An antibody against this MoaD/ThiS family protein from Anaerotruncus colihominis faces a chemically mixed site made mostly of loops. Exposed aromatic and aliphatic side chains lie among charged ones, beside a tail ending in two glycines. The binder has to cover the oily parts without leaving buried polar groups unpaired.

The target sequence: MGTDCNVTLRASCANQPDELHVYSRQVAKGILLLELLKRLALEEPFVQEFLFNPAEGRLYPYHLLIWKDRMLLPRELDQFIIMQPELELKIVPFVSGG

The starting antibody Fv: VH: QVQLQESGPGLVKPSETLSLTCTVSGGSISSSSYVWGWIRQPPGKGLEWIGSIFERSIKLYNPSLKSRVTISVDTSKNQFSLKMNSMTAADTAVYYCARLDYVFFDKRKGKGGAYFKYWGQGTLVTVSS VL: QSALTQPPSVSGAPGQRVAISCTGSSANINPRNPVHWYQQLPRTAPKLLIYGANKRQSGVPDRFSGSQSGTSASLVITGLQPEDEADYFCQSLDTEEVTVVFGTGTKVTVL

In silico complex, binder last:
């Protein structure tokens, strides 16, 4: 109970860049960001289809994962340990959507 | 039709800072959907991506140049700019500004690609004493 | 990596077929991360030629075609014309470093 973290993910995808999708999850302190994203993709068809490939453990190309205005590289996902009581992340496309 | 035009000095002294500006016409730089980039080409050599900016604040840089490069946007002038510190002779090149566009090949799984569709004409920057 | 690999030059007589290869790592070239091609005429900016591995940009003649398999891509020019003499560059995204990567470039000479 007192060891949980609240994660909020605000995401846009390249094919619908004007649409904002918000996901909130409560997770155990100490899990990897990679594991959270894999779980989210399994639970949310939109995430699996447009944002994150759980089999490869990667965002789909031309999407950036942003924390505190810093881009997280793909190799950082299995190095980022969730310890914050409140964690806010963004997924943004870095290309035009049309 | 979108057009891009580079402007800035053609000659820079060693160790000084290069400042270039790209003026966009026929479209708005304020759109958060587009990525604006700088690419350079040393004479007789290939293309090197320097960096890109989108949403006026999120920046991607070539890791080999990151420590001395800044890209910024001035929406009131519909311009974006490149600042590169500590110039050397190896930095002599034609500098291009460009817009990165995206197209979907299959909307599912985010299958698509991004490519530089609109390029400026380029400006030669020579680093010499 | 910092560049996609292309042959430095290829040549052909008018009417012949030339092919230009572009190779990289699986982070550079894969089915979700296609290669794009640019033509650069002498003393001009690059111009988009082929995008998404095999789609021609508007105004590009159908004698230009692209393909991609594994970690390699190819640009083919059939019916080679004198005006096709130019430098050709491939480009993709490096999905591990999140960087734009160009190929080393190929000069096409029409004999």
């Amino acid at each position: 109970m007192g060891t949980d973290c609240n994660v909020t993910l605000r995401a846009s995808c390249a094919n619908q860049p004007d649409e904002l999708h918000v996901y909130s999850r409560q997770v155990a302190k100490g899990i990897l960001l990679l594991e959270l994203l894999k779980r989210l993709a399994l639970e949310e068809p939109f995430v699996q289809e447009f944002l994150f490939n759980p089999a490869e453990g990667r965002l789909y190309p031309y999407h950036l994962l942003i924390w505190k205005d810093r881009m997280l590289l793909p190799r950082e996902l299995d190095q980022f340990i969730i310890m914050q009581p409140e964690l806010e992340l963004k997924i943004v496309p870095f290309v035009s959507g049309g | 039709q979108v057009q891009l035009q580079e402007s800035g000095p053609g000659l820079v002294k060693p160790s000084e800072t290069l400042s270039l500006t790209c003026t966009v016409s026929g479209g708005s730089i304020s759109s958060s959907s587009y990525v604006w980039g700088w690419i350079r080409q040393p004479p007789g050599k290939g293309l090197e991506w320097i960096g890109s900016i989108f949403e006026r604040s999120i920046k991607l840089y070539n890791p080999s140049l990151k420590s001395r490069v800044t890209i910024s946007v001035d929406t009131s002038k519909n311009q974006f700019s490149l600042k590169m510190n500590s110039m050397t002779a190896a930095d002599t090149a034609v500098y291009y500004c460009a817009r990165l566009d995206y197209v979907f090949f299959d909307k599912r799984k985010g299958k698509g690609g991004a490519y530089f569709k609109y390029w400026g004409q380029g400006t030669l920057v020579t680093v010499s004493s | 990596q910092s560049a996609l690999t292309q042959p430095p030059s290829v040549s052909g007589a008018p009417g012949q077929r030339v092919a230009i290869s572009c190779t990289g790592s699986s982070a550079n070239i894969n089915p979700r991360n296609p290669v794009h091609w640019y033509q650069q005429l002498p003393r001009t900016a690059p111009k988009l030629l082929i995008y998404g591995a095999n789609k021609r940009q508007s105004g590009v003649p159908d004698r230009f075609s692209g393909s991609q398999s594994g970690t390699s891509a190819s640009l083919v020019i059939t019916g080679l014309q004198p005006e096709d003499e130019a430098d050709y560059f491939c480009q993709s995204l490096d999905t591990e470093e999140v960087t734009v990567v160009f190929g080393t470039g190929t000069k096409v000479t029409v004999l």

Binder residues are labelled heavy or light, and numbering runs sequentially along each chain rather than following an antibody scheme. Every structure and every effect on binding here comes from computation, not experiment. Each mutant is compared with the reference, the best design up to that point.

## Heavy 114

Consider heavy A114G, which is predicted to improve binding. In CDR-H3, the alanine rests against target Y62 and hydrogen-bonds to it through the backbone. Glycine keeps the bond and gives up the side-chain contact.

Elsewhere, heavy K109 leaves target E49 and Y60, and light R32 bonds to the E49 backbone instead. Light N33 and light L93 settle against target P61. The benefit may come from this rearrangement, and the mutant becomes the reference.

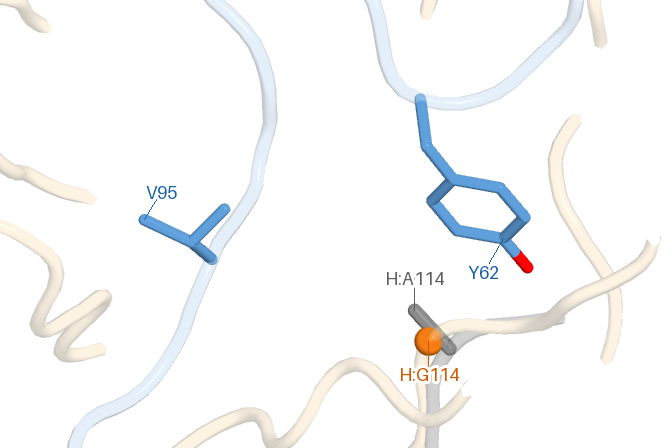
Heavy A114G beside target Y62 and V95, with the old side chain in gray, the new one in orange and the target's residues in blue. Here and below, any dashes link polar atoms that lie close in one sampled model; the text goes by what most predictions agree on, which may be fewer bonds.

## Heavy 54

With heavy F54L, the modelled complex seems more tightly bound. This CDR-H2 phenylalanine lies across target L64, V92 and F94, a hydrophobic patch. Leucine retains L64 and F94 but no longer reaches V92. Since less contact does better, the ring may be bulkier than this spot comfortably allows. Leucine is carried forward.

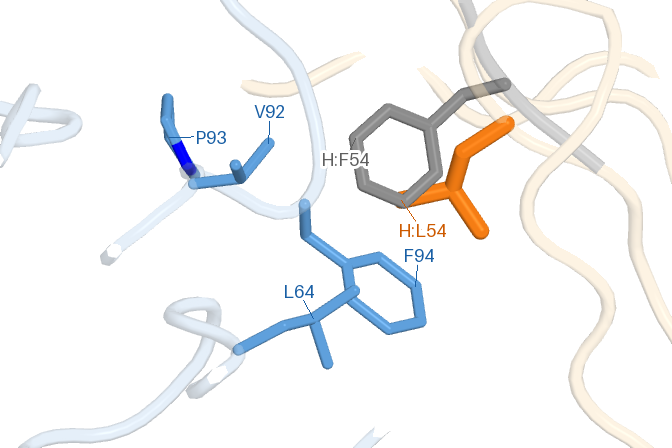
Heavy F54L with target L64, V92, P93 and F94.

## Heavy 54 and 112, light 93

Against the reference, heavy L54S + heavy G112Y + light L93Y is predicted to make a better binder. Heavy S54 gives up target L64 but stays against F94 and hydrogen-bonds to its backbone. Heavy Y112 reaches target H63, where glycine had no lasting contact. Light Y93, in CDR-L3, covers target P61 and Y62 as leucine did, now with an aromatic face suited to both rings.

Heavy S33 and heavy E55 also gain hydrogen bonds to the target's tail. No replacement can be credited alone, and all three enter the reference.

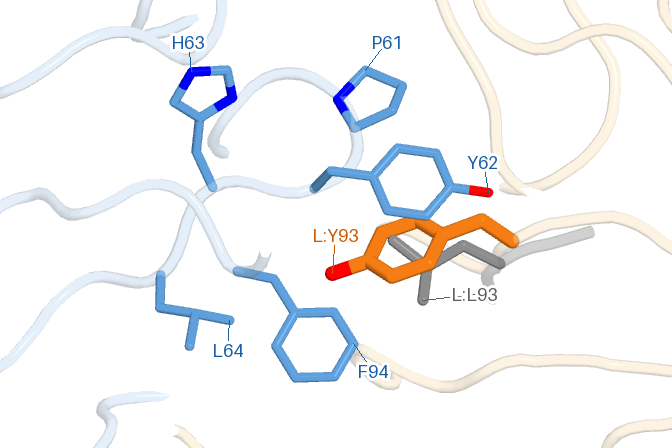
Light L93Y with target P61, Y62, H63, L64 and F94.

## Heavy 33, 56 and 114

Consider heavy S33A + heavy R56P + heavy G114N, which is expected to worsen binding. In CDR-H1, heavy S33 hydrogen-bonds to the backbones of target S96 and G98, whereas alanine only grazes the tail. Proline at heavy 56 loses arginine's salt bridge to target D18 and finds no steady partner. Heavy N114 keeps the backbone bond to target Y62 and adds contact with that residue.

Heavy E55 also loses its bond to target S96. A looser hold on the tail is a plausible cause, and the reference stays.

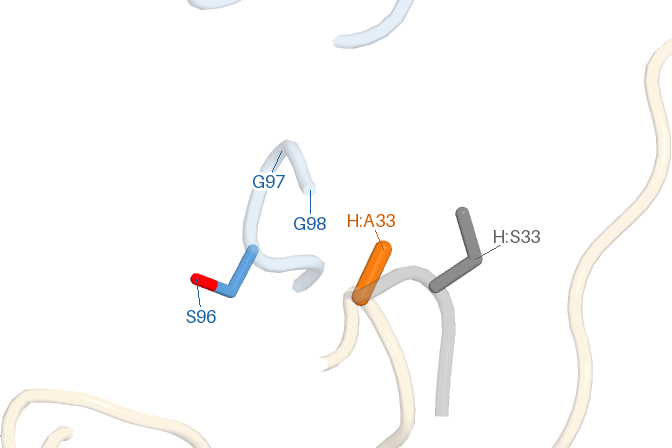
Heavy S33A beside target S96, G97 and G98.

## Light 27, 93 and 95

With light A27N + light Y93Q + light T95Y, the computed complex seems far more loosely bound. Light 27 loses its faint contact with target R58. Light Q93 trades the aromatic cover over target P61 and Y62 for a hydrogen bond to Y62. Light Y95 lies against target R58 and P61 and bonds to the L59 backbone, but loses threonine's bond to R58.

The new hydrogen bonds may be poor compensation for the lost ring contact, though the replacements cannot be judged separately. None is kept.

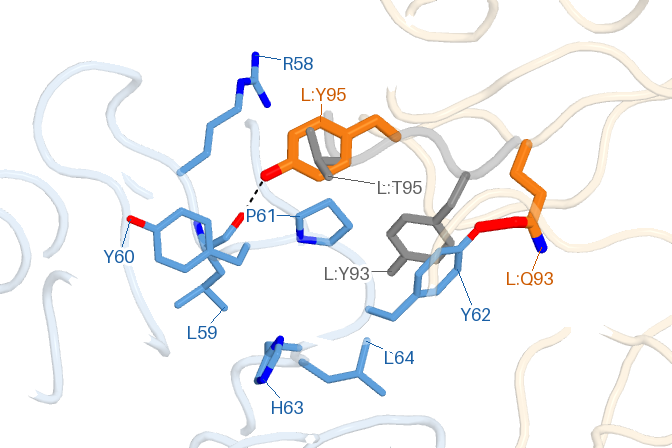
Light T95Y + light Y93Q with target R58, L59, Y60, P61 and Y62.

## Light 98

Light V98Y is predicted to make a much poorer binder than the reference. The CDR-L3 valine sits against target M71 and L73, and tyrosine extends this to L64 and P74. Across the interface, however, heavy S33 loses its backbone bond to target S96 and heavy S52 leaves F94. The larger ring may nudge the whole antibody out of position, so valine stays.

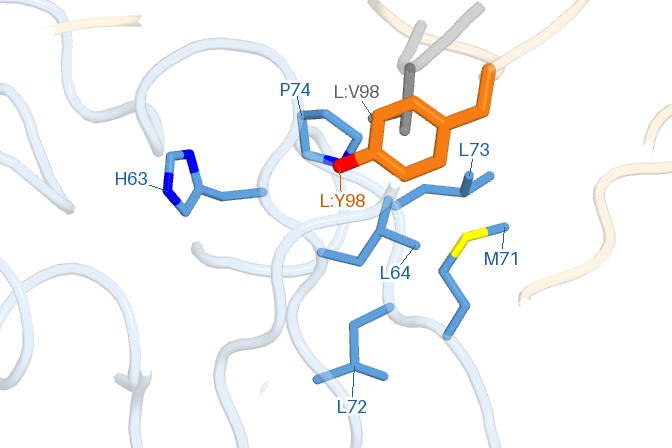
Light V98Y with target L64, M71, L73 and P74.

## Heavy 33 and 54, light 98

Consider heavy S33H + heavy S54V + light V98W, which is predicted to worsen binding sharply. The model cannot place this mutant reliably, so its contacts are unknown. Both replaced serines hydrogen-bond to the target's backbone in the reference, and valine has no hydroxyl to offer. Tryptophan also brings even more bulk to light 98 than tyrosine did. Any of these could contribute, and the mutant is dropped.

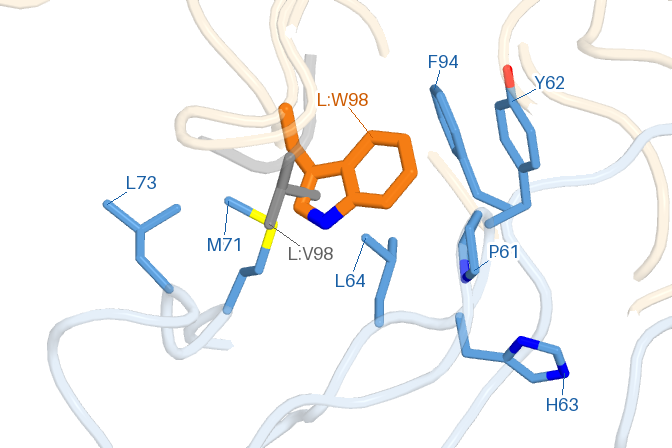
Light V98W with target L64, M71, L73 and neighbouring residues.

## Heavy 32 and 113, light 32

With heavy S32D + heavy G113R + light R32G, the predicted complex seems much more loosely bound. Again there is no trustworthy pose. In the reference, heavy S32 brushes the target's tail and heavy G113 brushes target Y62, so the mutant puts charges close to uncharged surfaces. Glycine at light 32, in CDR-L1, removes the arginine that bonds to the target E49 backbone and lies against Y60. The cause remains open, and the reference is unchanged.

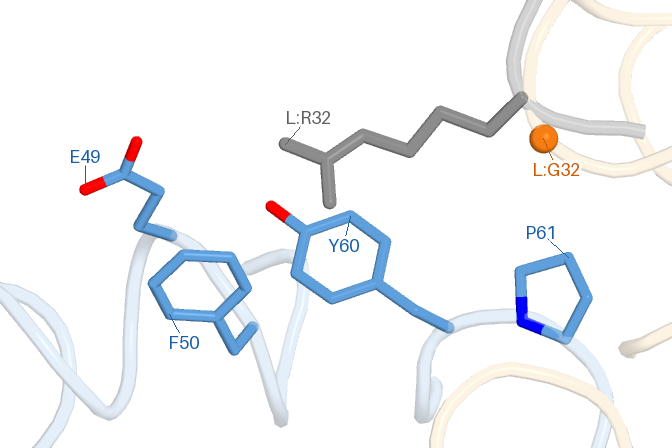
Light R32G near target E49, F50, Y60 and P61, with the mutant laid onto the earlier design's pose.

## Heavy 112

Heavy Y112M is expected to leave the antibody about as good a binder as the reference. Tyrosine touches target H63, while the flexible methionine leans against Y62 instead. One contact seems to substitute for the other, suggesting that a ring is not essential here. Tyrosine is retained.

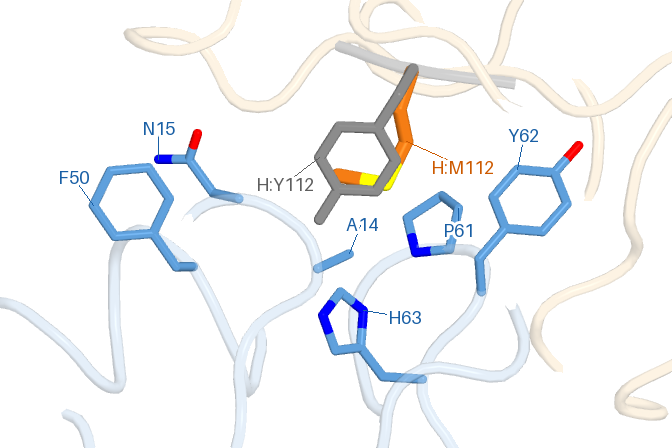
Heavy Y112M with target A14, N15, Y62 and H63.

## Heavy 104 and 112, light 96

Consider heavy F104L + heavy Y112F + light E96P, which is computed to weaken binding greatly. Heavy L104, in CDR-H3, keeps target N15 but loses A14. Heavy F112 spreads from target H63 onto C13, A14 and N15. Light P96 still touches target R58, but glutamate's salt bridge to it is gone.

Losing that charge pair while constraining CDR-L3 with proline could be costly, although the effect is not isolated. All three are discarded.

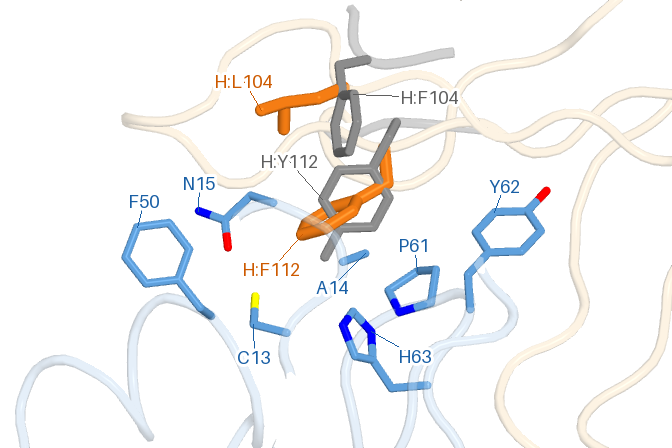
Heavy Y112F + heavy F104L with target C13, A14, N15 and H63.

## Heavy 104

With heavy F104I, the modelled complex seems about as tightly bound. Like leucine, isoleucine keeps target N15 and lets go of A14, so that loss alone probably does not explain the previous mutant. Heavy S33 loses its backbone bond to target S96, while heavy I58 gains target L64, and such shifts may cancel out. Phenylalanine remains.

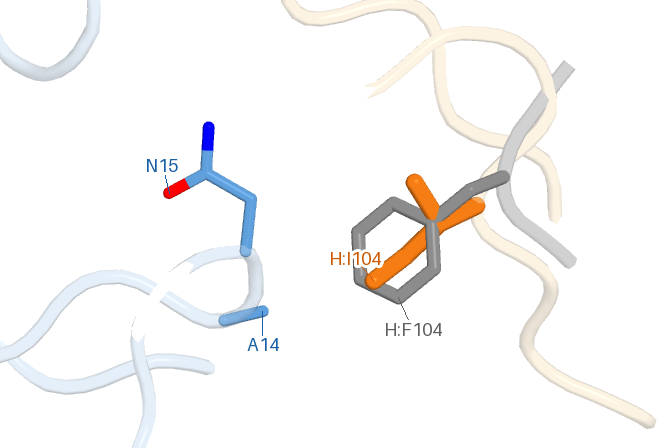
Heavy F104I beside target A14 and N15.

## Light 32

Against the reference, light R32K is predicted to leave binding essentially unchanged. Lysine preserves the bond to the target E49 backbone and the contact with Y60, and adds a salt bridge to E49. That bridge brings no clear gain, perhaps because both charges are already well served by water. Arginine stays.

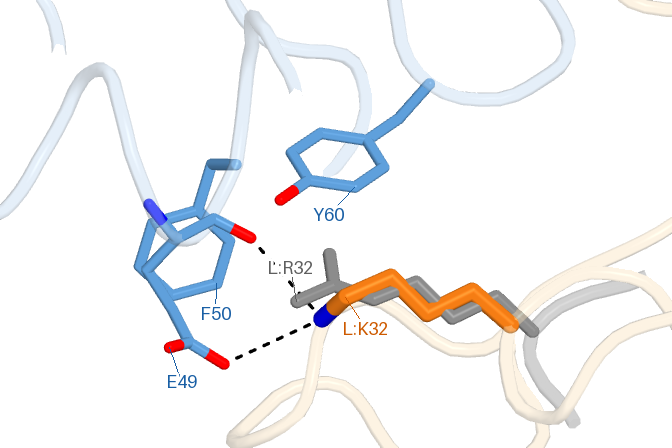
Light R32K with target E49, F50 and Y60.

## Heavy 33, 59 and 114

Consider heavy S33G + heavy K59T + heavy G114L, which is predicted to strengthen binding. Heavy G33 keeps the backbone bond to target S96, though the bond to G98 goes. Heavy T59, like lysine, only skims target F94. Heavy L114 keeps its backbone bond to target Y62 and lays a hydrophobic side chain against both Y62 and F94.

Heavy R56, no longer paired with target D18, now bonds to the P93 backbone. Leucine's link between the aromatic residues is an appealing explanation, but it is never tested alone. Glycine's earlier gain at heavy 114 evidently does not mean the position must be small. This mutant becomes the reference.

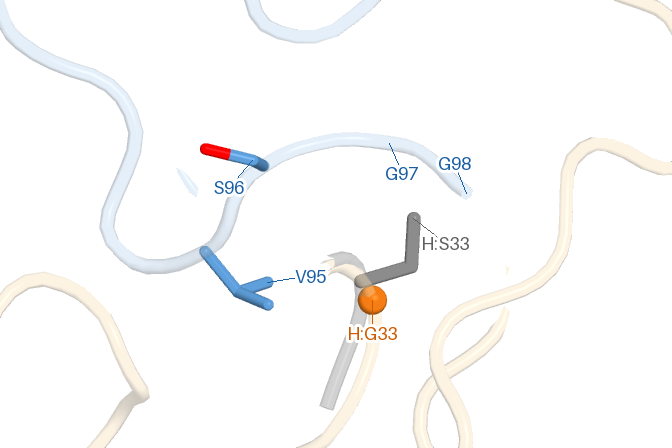
Heavy S33G beside target V95, S96, G97 and G98.

## Heavy 35

With heavy V35Y, the predicted complex seems far more loosely bound. The CDR-H1 valine sits against target F94 and V95. Tyrosine touches both and bonds to the F94 backbone, but heavy S54 loses its own hold on F94, and heavy G33 loses its bond to target S96. The ring appears to displace neighbours that secure the tail, so valine is kept.

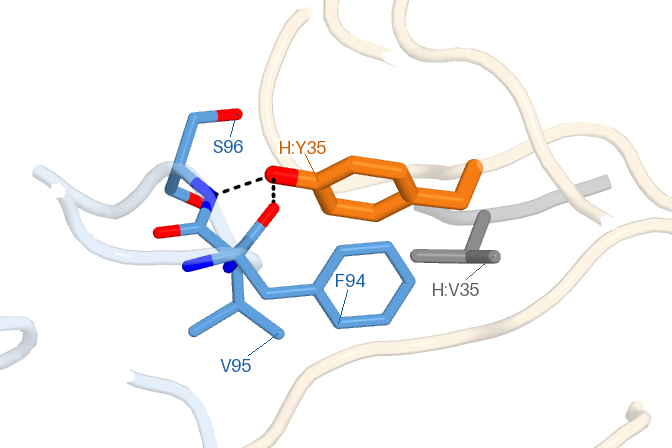
Heavy V35Y with target F94, V95 and S96.

## Heavy 56

Heavy R56Y is expected to make a poorer binder than the reference. This CDR-H2 arginine runs along target P93 and V95, hydrogen-bonding to the P93 backbone and to S96. Tyrosine lies against F94, V95 and S96 but makes neither bond. Surface contact apparently cannot replace those polar links, and arginine stays.

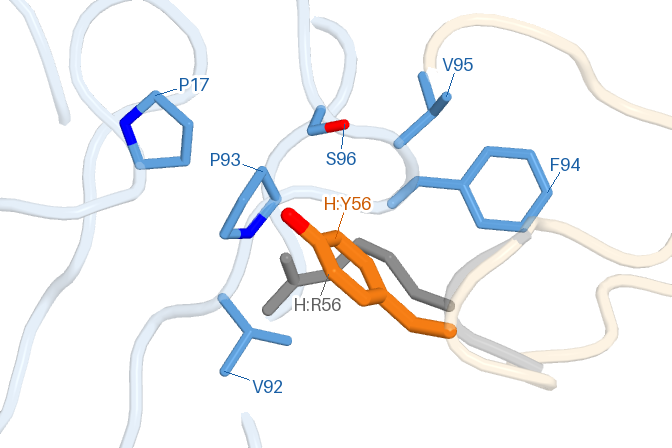
Heavy R56Y with target P93, F94, V95 and S96.

## What the target asks of a binder

The best design carries heavy S33G + heavy F54S + heavy K59T + heavy G112Y + heavy A114L + light L93Y. It is predicted to bind far better than the start, with a confidently modelled interface.

Its sequence: VH: QVQLQESGPGLVKPSETLSLTCTVSGGSISSSGYVWGWIRQPPGKGLEWIGSISERSITLYNPSLKSRVTISVDTSKNQFSLKMNSMTAADTAVYYCARLDYVFFDKRKGKYGLYFKYWGQGTLVTVSS VL: QSALTQPPSVSGAPGQRVAISCTGSSANINPRNPVHWYQQLPRTAPKLLIYGANKRQSGVPDRFSGSQSGTSASLVITGLQPEDEADYFCQSYDTEEVTVVFGTGTKVTVL

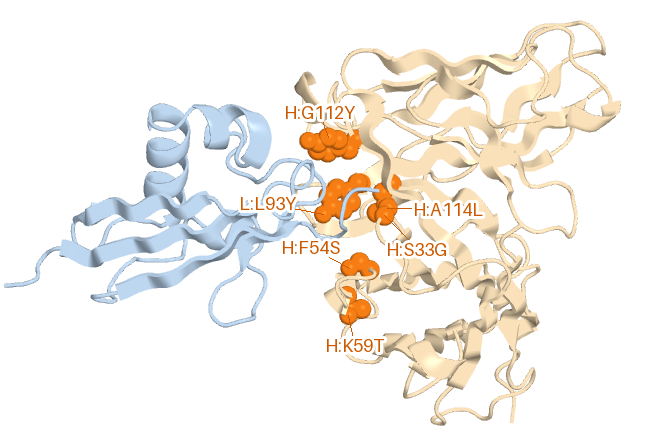
The whole final complex, with the target in pale blue, the binder in pale orange and side chains that differ from the start as orange spheres.

The predictions favor hydrophobic cover for target L64, Y62 and F94, combined with hydrogen bonds along the tail from P93 to S96. Heavy I58, heavy L60, heavy Y102 and heavy L114 supply the cover. The bonds come from the backbone of heavy G33, a small polar residue at heavy 54, glutamate at heavy 55 and arginine at heavy 56.

On the light chain, they favor compact valine at 98 against target M71 and L73, and a long, positive side chain at 32 beside target E49 and Y60. The best design also keeps light Y93 over target P61 and Y62, and light E97 paired with target R75. Heavy 104 and heavy 112 tolerate some hydrophobic alternatives.

The main things to avoid, by these predictions, are large rings at heavy 35 or light 98 and the loss of arginine at heavy 56. Extra contact at one position seems to be a poor trade when it disturbs the neighbours holding the target's tail.